Fitting a nanobody to the chaperone NapD

How can a binder cover a surface where greasy side chains lie among charged and polar ones? This largely helical face of NapD, a chaperone from Planctomycetota, poses that problem: burying nonpolar groups is generally favorable, but any polar group that loses its water needs a new partner.

The target sequence is: MPLLFGEASAVPISGLIVTFQSSVAEHSNTIAVLRKIPEIDIGESAGSKLAIVIDSETKRRDQEIWDTVQQLPGVIDLAVAMVAFDEDHQAN

The starting nanobody is: QVQLVESGGGLAKPGGSLRLSCVATGTSFRLVAAGWYRQAPGKDRELVAEIFSAGLINYADSVKGRFTISRDDAKNAVYLQMSDLKSEDTAVYYCNIYASVPQGGRDVVAEYWGQGTRVTVSS

In silico complex, binder last:
């Protein structure tokens, strides 16, 4: 029902799985670079995989962050795991 | 492996301009993130501006609209154009770089800091 409105054009909150070339524990400086990006929340890791959430204000900013993460050393894959849209009256 | 050479600091009057440069040299590496931090006497080091490999840029609120960060990949250089300088911009400015360097058949990220260049804004 609520999917009938223009909220589908808003920048979604994206849950992503980052896959590293080796164990996440071996990539602490890459993780430090991720922490510099205020739109990213870093989640749990398991083996070579790290969950992150990206919540950007604009489509341009979102694409720039996505491109930045994909180019980070040690990152071999970046995949969408979940996409969510904000409600009109909900804060970030 | 990577060496940073900072330049462009000095004395400026309020409303003036300075351009800071940070040139990274060394064997094979790729710039991952680069930025400028500053530290005024008695204060903590704070972010001024940073730029990432894909062109993502962040600025501190206090410098937005006055400072511009840029890079020249051919020269492995990072620049901070400072305009409309204010007395509160007086600080030592440090170049910070995260670089991808080869290690054991894979790339690893290493962090480097410059020695700092002083900027003084006074009448």
């Amino acid at each position: 029902m609520p999917l009938l409105f223009g909220e589908a054009s808003a920048v979604p909150i994206s849950g992503l799985i980052v896959t590293f070339q080796s164990s996440v524990a071996e990539h602490s400086n890459t993780i430090a670079v991720l922490r510099k990006i205020p739109e990213i929340d870093i989640g749990e890791s398991a083996g070579s995989k790290l969950a992150i959430v990206i919540d950007s204000e604009t489509k341009r900013r979102d694409q720039e962050i996505w491109d930045t993460v994909q180019q980070l050393p040690g990152v071999i894959d970046l995949a969408v795991a979940m996409v969510a849209f904000d409600e009109d009256h909900q804060a970030n | 492996q990577v060496q940073l050479v900072e330049s462009g600091g000095g004395l400026a009057k309020p409303g003036g301009s300075l351009r800071l440069s940070c040139v990274a040299t060394g064997t094979s590496f790729r710039l991952v993130a680069a930025g400028w931090y500053r530290q005024a006497p008695g204060k903590d080091r704070e972010l001024v501006a940073e730029i990432f490999s894909a062109g993502l840029i962040n600025y501190a609120d206090s410098v937005k609209g006055r400072f511009t960060i840029s890079r020249d990949d051919a020269k492995n250089a990072v620049y901070l154009q400072m305009s409309d300088l204010k007395s509160e911009d007086t600080a030592v400015y440090y170049c910070n770089i995260y670089a991808s360097v080869p290690q054991g058949g894979r790339d690893v990220v290493a962090e480097y800091w410059g020695q700092g260049t002083r900027v003084t804004v006074s009448s």

All structures and changes in binding here come from computation, not experiment. Residues are numbered sequentially along each chain, without an antibody numbering scheme. Every replacement is in the nanobody, whose binding loops are CDR1, CDR2 and CDR3. Each variant is made from and compared with the reference, the best design so far.

What does A110D do in CDR3, where alanine only grazes the target's N29? Predicted binding is essentially unchanged. Aspartate stays just as peripheral, so its charge probably faces water.

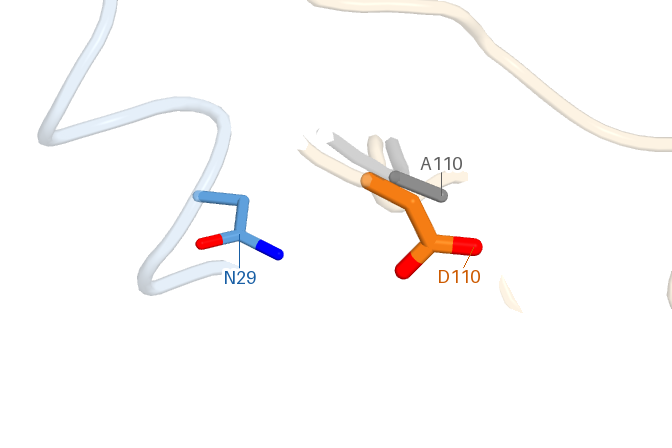
A110D beside N29, with the old side chain in gray, the new one in orange and target residues in blue. These views use one predicted model apiece and draw its polar contacts as dashes; only those that persist from model to model count as bonds in the text.

How does F52L fare in CDR2, where phenylalanine rests against the target's V33, K36, I37 and T68? Predicted binding is weaker. Leucine reaches only I37, and the nanobody's I57 loses its backbone hydrogen bond to the target's R61. The broad ring seems to cover a patch that leucine cannot span.

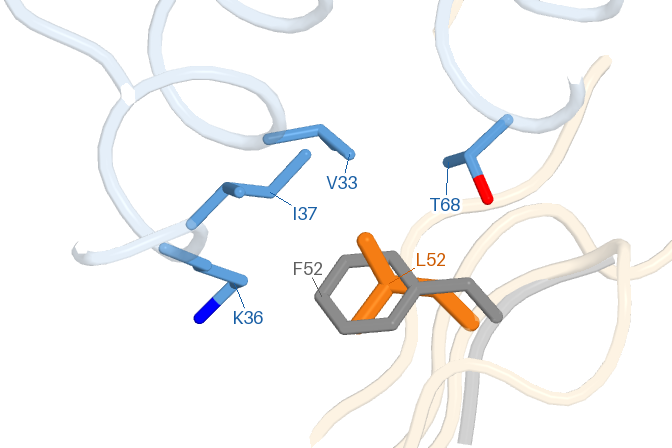
F52L with target residues V33, K36, I37 and T68.

What follows from V109N in CDR3? Valine lies against the target's N29 and P73, and its backbone hydrogen-bonds to N29. Predicted binding is much weaker, and the variant has no reliable placement on the target. A polar amide may be costly to bury beside proline.

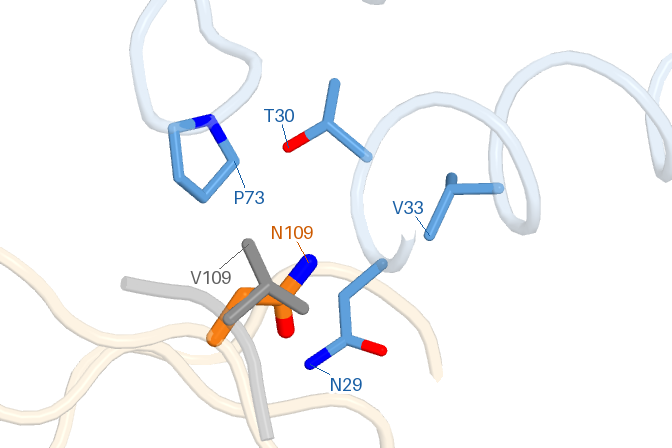
V109N with target residues N29, T30, V33 and P73.

And V109A, which shortens that same valine beside N29 and P73? Predicted binding is stronger, making this the new reference. Alanine keeps both contacts and the backbone bond. Elsewhere, the nanobody's R106 gains the target's Q21, while its V32 leaves the target's V33. A small nonpolar group may let the loop settle more comfortably.

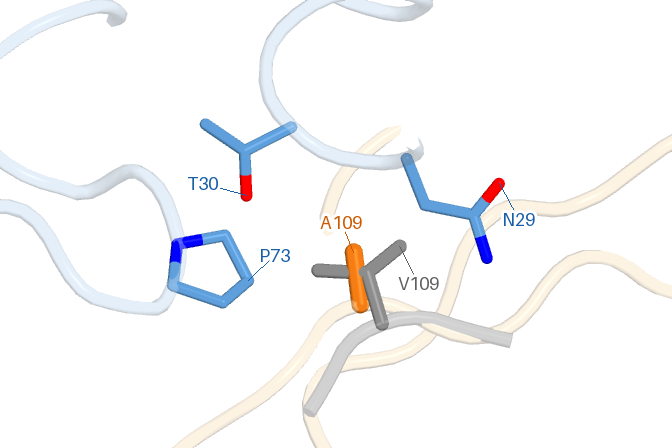
V109A with target residues N29, T30 and P73.

What happens with R106L in CDR3? Arginine touches the target's Q21, hydrogen-bonds to S22 and forms a salt bridge with E26. Predicted binding hardly moves, so the reference stays. Leucine lies against Q21 and S22, and the backbone of the nanobody's D107 bonds to Q21. These contacts may offset the lost bridge, or the bridge may contribute little.

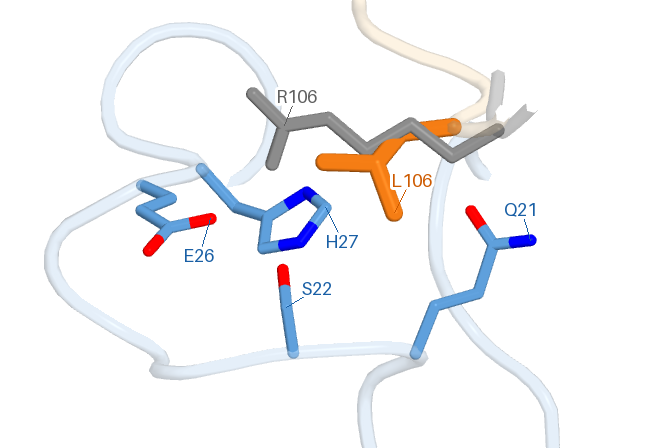
R106L with target residues Q21, S22, E26 and H27.

How about V108L, at a CDR3 valine that just brushes the target's P73? Predicted binding is about the same. Leucine skims E26, H27 and P73, apparently too lightly to matter.

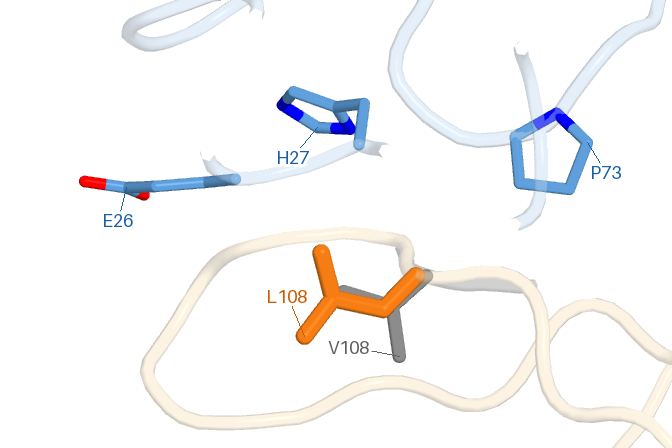
V108L with target residues E26, H27 and P73.

What do F52Y and A54F do together in CDR2? F52 covers the target's V33, K36, I37 and T68, while A54 sits against D67 and T68. The pair makes predicted binding much weaker. Y52 no longer rests on K36, F54 meets D67 and Q71, and the nanobody's S53 and N58 lose hydrogen bonds to Q71 and the K36 backbone, respectively. Added bulk may displace the loop, but neither replacement can be blamed individually.

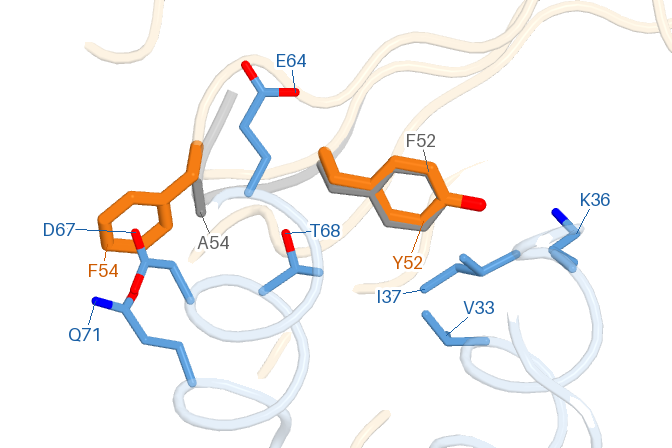
F52Y and A54F with target residues including V33, K36, I37, D67, T68 and Q71.

Does A110E alter anything, given alanine's glancing contact with the target's N29? There is no real change in predicted binding. Glutamate, though longer than aspartate, still hardly meets N29.

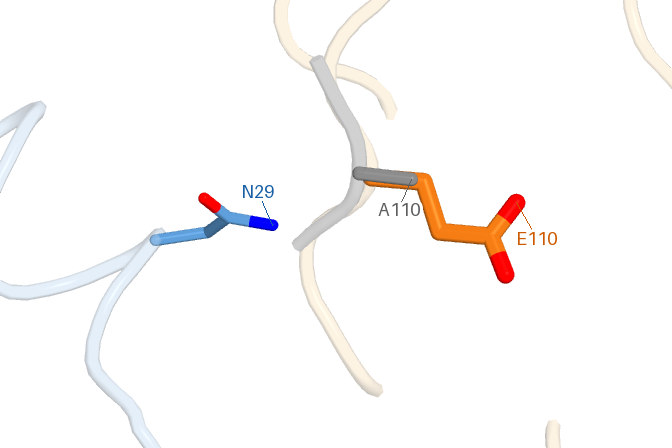
A110E beside target residue N29.

What of A110Q, which puts a neutral amide at that same fringe near N29? Predicted binding again holds level, and the contact remains faint. With or without a charge, this position seems to contribute little.

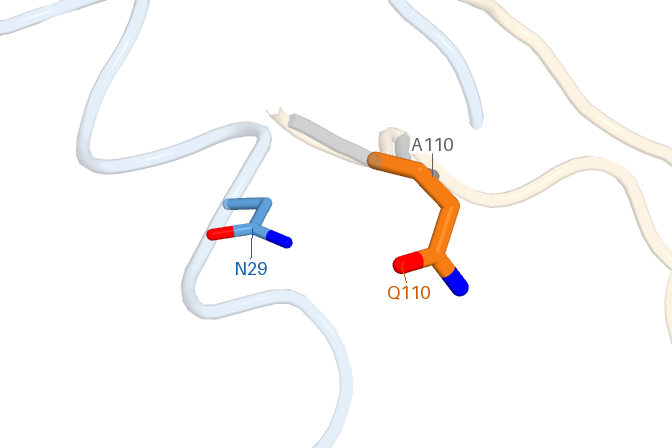
A110Q beside target residue N29.

What is the effect of L56E in CDR2, where leucine nestles among the target's I37, R61, E64 and I65? Weaker binding is predicted. Glutamate hydrogen-bonds to T68 but gives up both isoleucines and brings its negative charge close to E64. Lost nonpolar contact and repulsion probably outweigh the new bond.

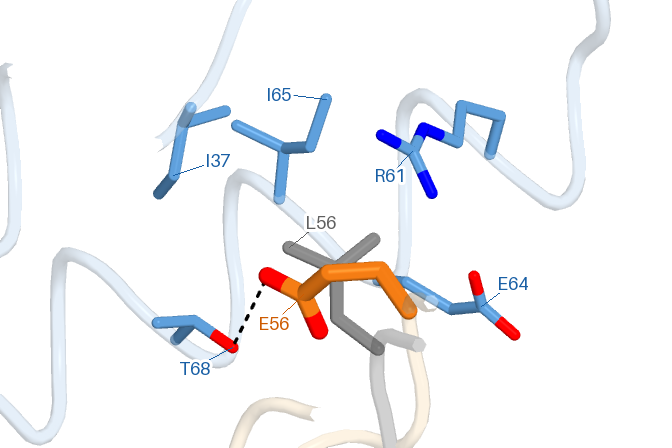
L56E with target residues I37, R61, E64, I65 and T68.

How do S53N and Y98W fare as a pair? S53 in CDR2 hydrogen-bonds to the target's Q71, and Y98 in CDR3 lies across N29, A32, V33 and K36. Predicted binding becomes far weaker, with no trustworthy arrangement of the complex. Tryptophan might crowd the helix, but the asparagine could also be responsible.

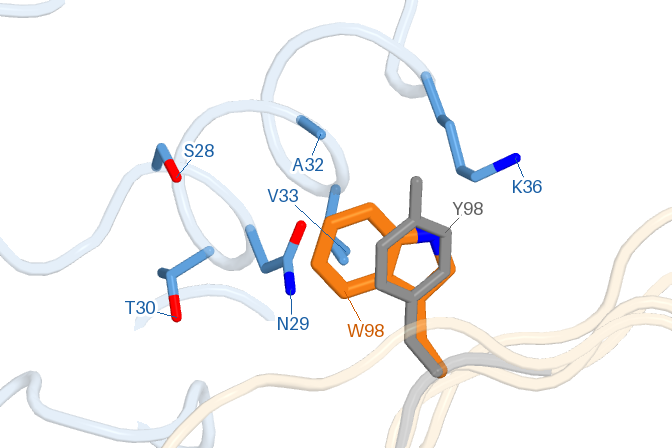
Y98W overlaid on the reference, with target residues including N29, A32, V33 and K36.

What comes of combining V32A with Y98D? The nanobody's V32 in CDR1 touches the target's P73, while Y98 covers the helix from N29 to K36. Predicted binding is again far weaker, and the docking is too uncertain to read contacts from. Both replacements remove nonpolar surface, a plausible cause, though their effects cannot be separated.

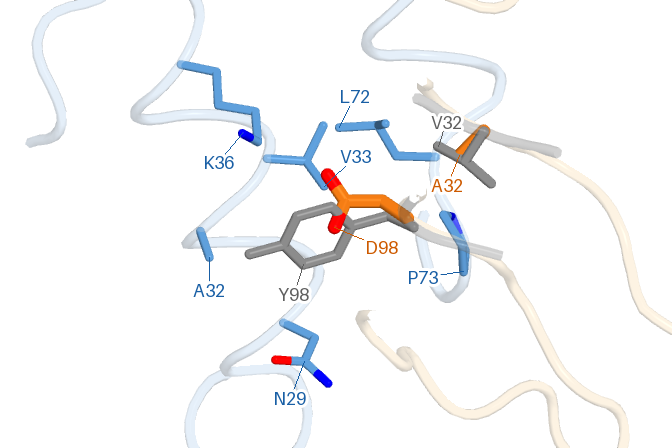
V32A and Y98D overlaid on the reference, with target residues including N29, A32, V33, K36 and P73.

What does A54I do on its own, where alanine meets the target's D67 and T68? Much weaker binding is predicted, and no dependable bound structure emerges. A branched side chain probably lacks room so close to this helix.

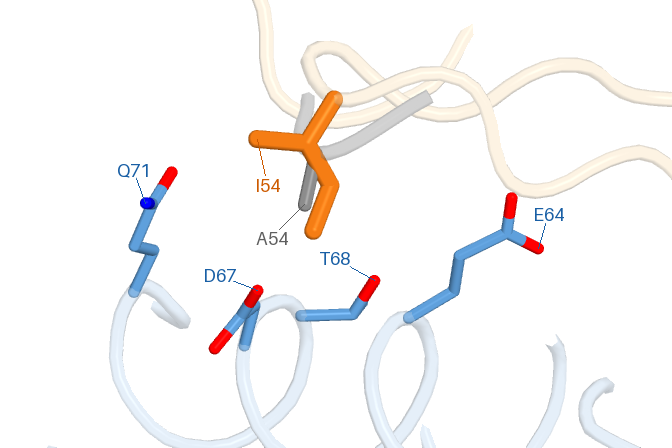
A54I with target residues E64, D67, T68 and Q71.

What about S53I with G55S in CDR2? S53 hydrogen-bonds to the target's Q71, and G55 only skirts E64. Predicted binding is stronger, and this variant becomes the reference. I53 leans on Q71 in place of the hydrogen bond, S55 stays marginal, and the nanobody's L56 gains contact with T68. Closer packing may explain the gain, but the credit belongs to the pair.

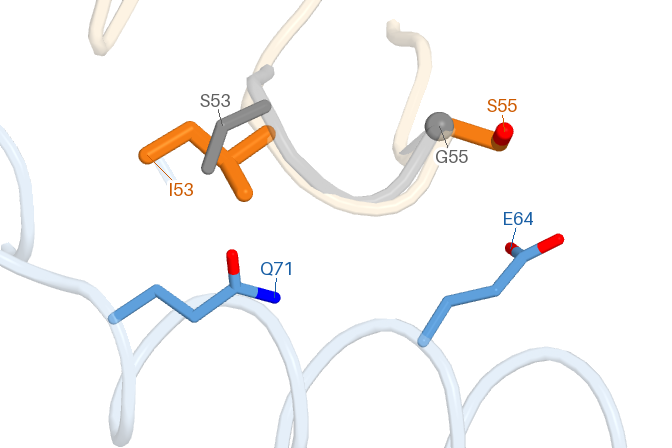
S53I and G55S with target residues E64 and Q71.

What happens when A54G removes the methyl group that rests on the target's D67 and T68? The predicted binding is stronger, so the reference changes again. Glycine only lightly touches D67, T68 and Q71, and contacts alone do not explain the gain. Relief of crowding or greater backbone freedom could, consistent with the poor showing of both variants carrying bulk here.

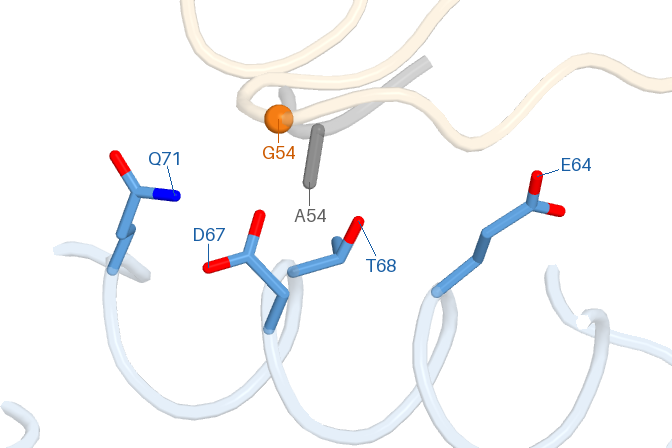
A54G with target residues E64, D67, T68 and Q71.

How does L56S turn out, with leucine now against the target's I37, R61, I65 and T68? Predicted binding is far weaker. Serine touches E64 and hydrogen-bonds to T68 but, like glutamate, loses the isoleucines. Since serine is uncharged, missing nonpolar contact is the likely common cause.

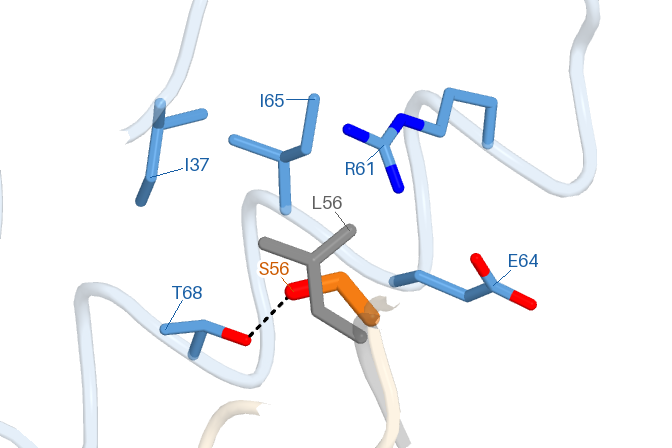
L56S with target residues I37, R61, E64, I65 and T68.

What does E50W do in CDR2, where glutamate lies along the target's K36 and forms a salt bridge with it? Much weaker predicted binding follows. Tryptophan still touches K36, and the nanobody's N58 gains contact with P38, but the bridge is gone. The lysine probably needs its charged partner, although the ring's bulk may also hurt.

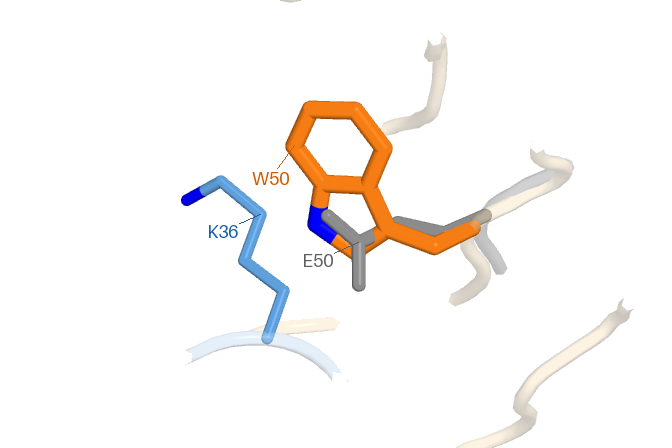
E50W beside target residue K36.

The best design overall carries S53I, A54G, G55S and V109A. Its predicted binding is much stronger than that of the starting nanobody, and its interface is modelled with confidence.

Its sequence is: QVQLVESGGGLAKPGGSLRLSCVATGTSFRLVAAGWYRQAPGKDRELVAEIFIGSLINYADSVKGRFTISRDDAKNAVYLQMSDLKSEDTAVYYCNIYASVPQGGRDVAAEYWGQGTRVTVSS

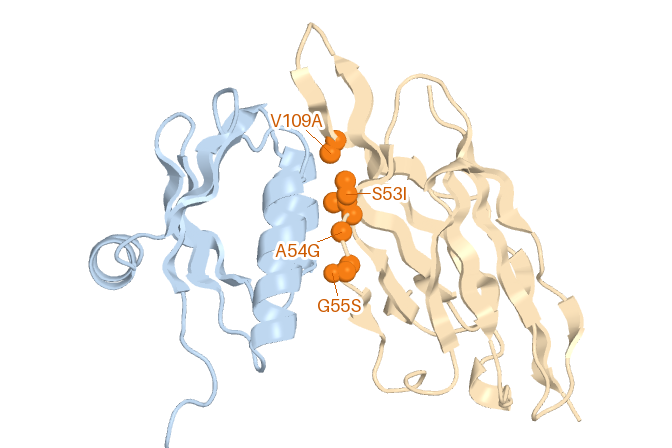
The final complex, with NapD in pale blue, the nanobody in pale orange and side chains that differ from the start as orange spheres.

For this target, the predictions favor a nonpolar core with a well-placed charge beside it. In the nanobody, that means phenylalanine at 52 over the target's V33 and I37, leucine at 56 against I37 and I65, and glutamate at 50 paired with K36. Tyrosine at 98 is worth keeping on the neighboring helix surface, although it was changed only alongside other residues.

Close approaches favor small nanobody residues: glycine at 54 beside the target's D67 and T68, and alanine at 109 beside N29 and P73. Isoleucine at 53, against Q71, is favored together with serine at 55. Positions 106, 108 and 110 tolerate the replacements tried. The predictions argue against bulk at 54, a polar side chain at 56 or 109, shrinking the ring at 52 to leucine, and trading the acid at 50 for a large aromatic group.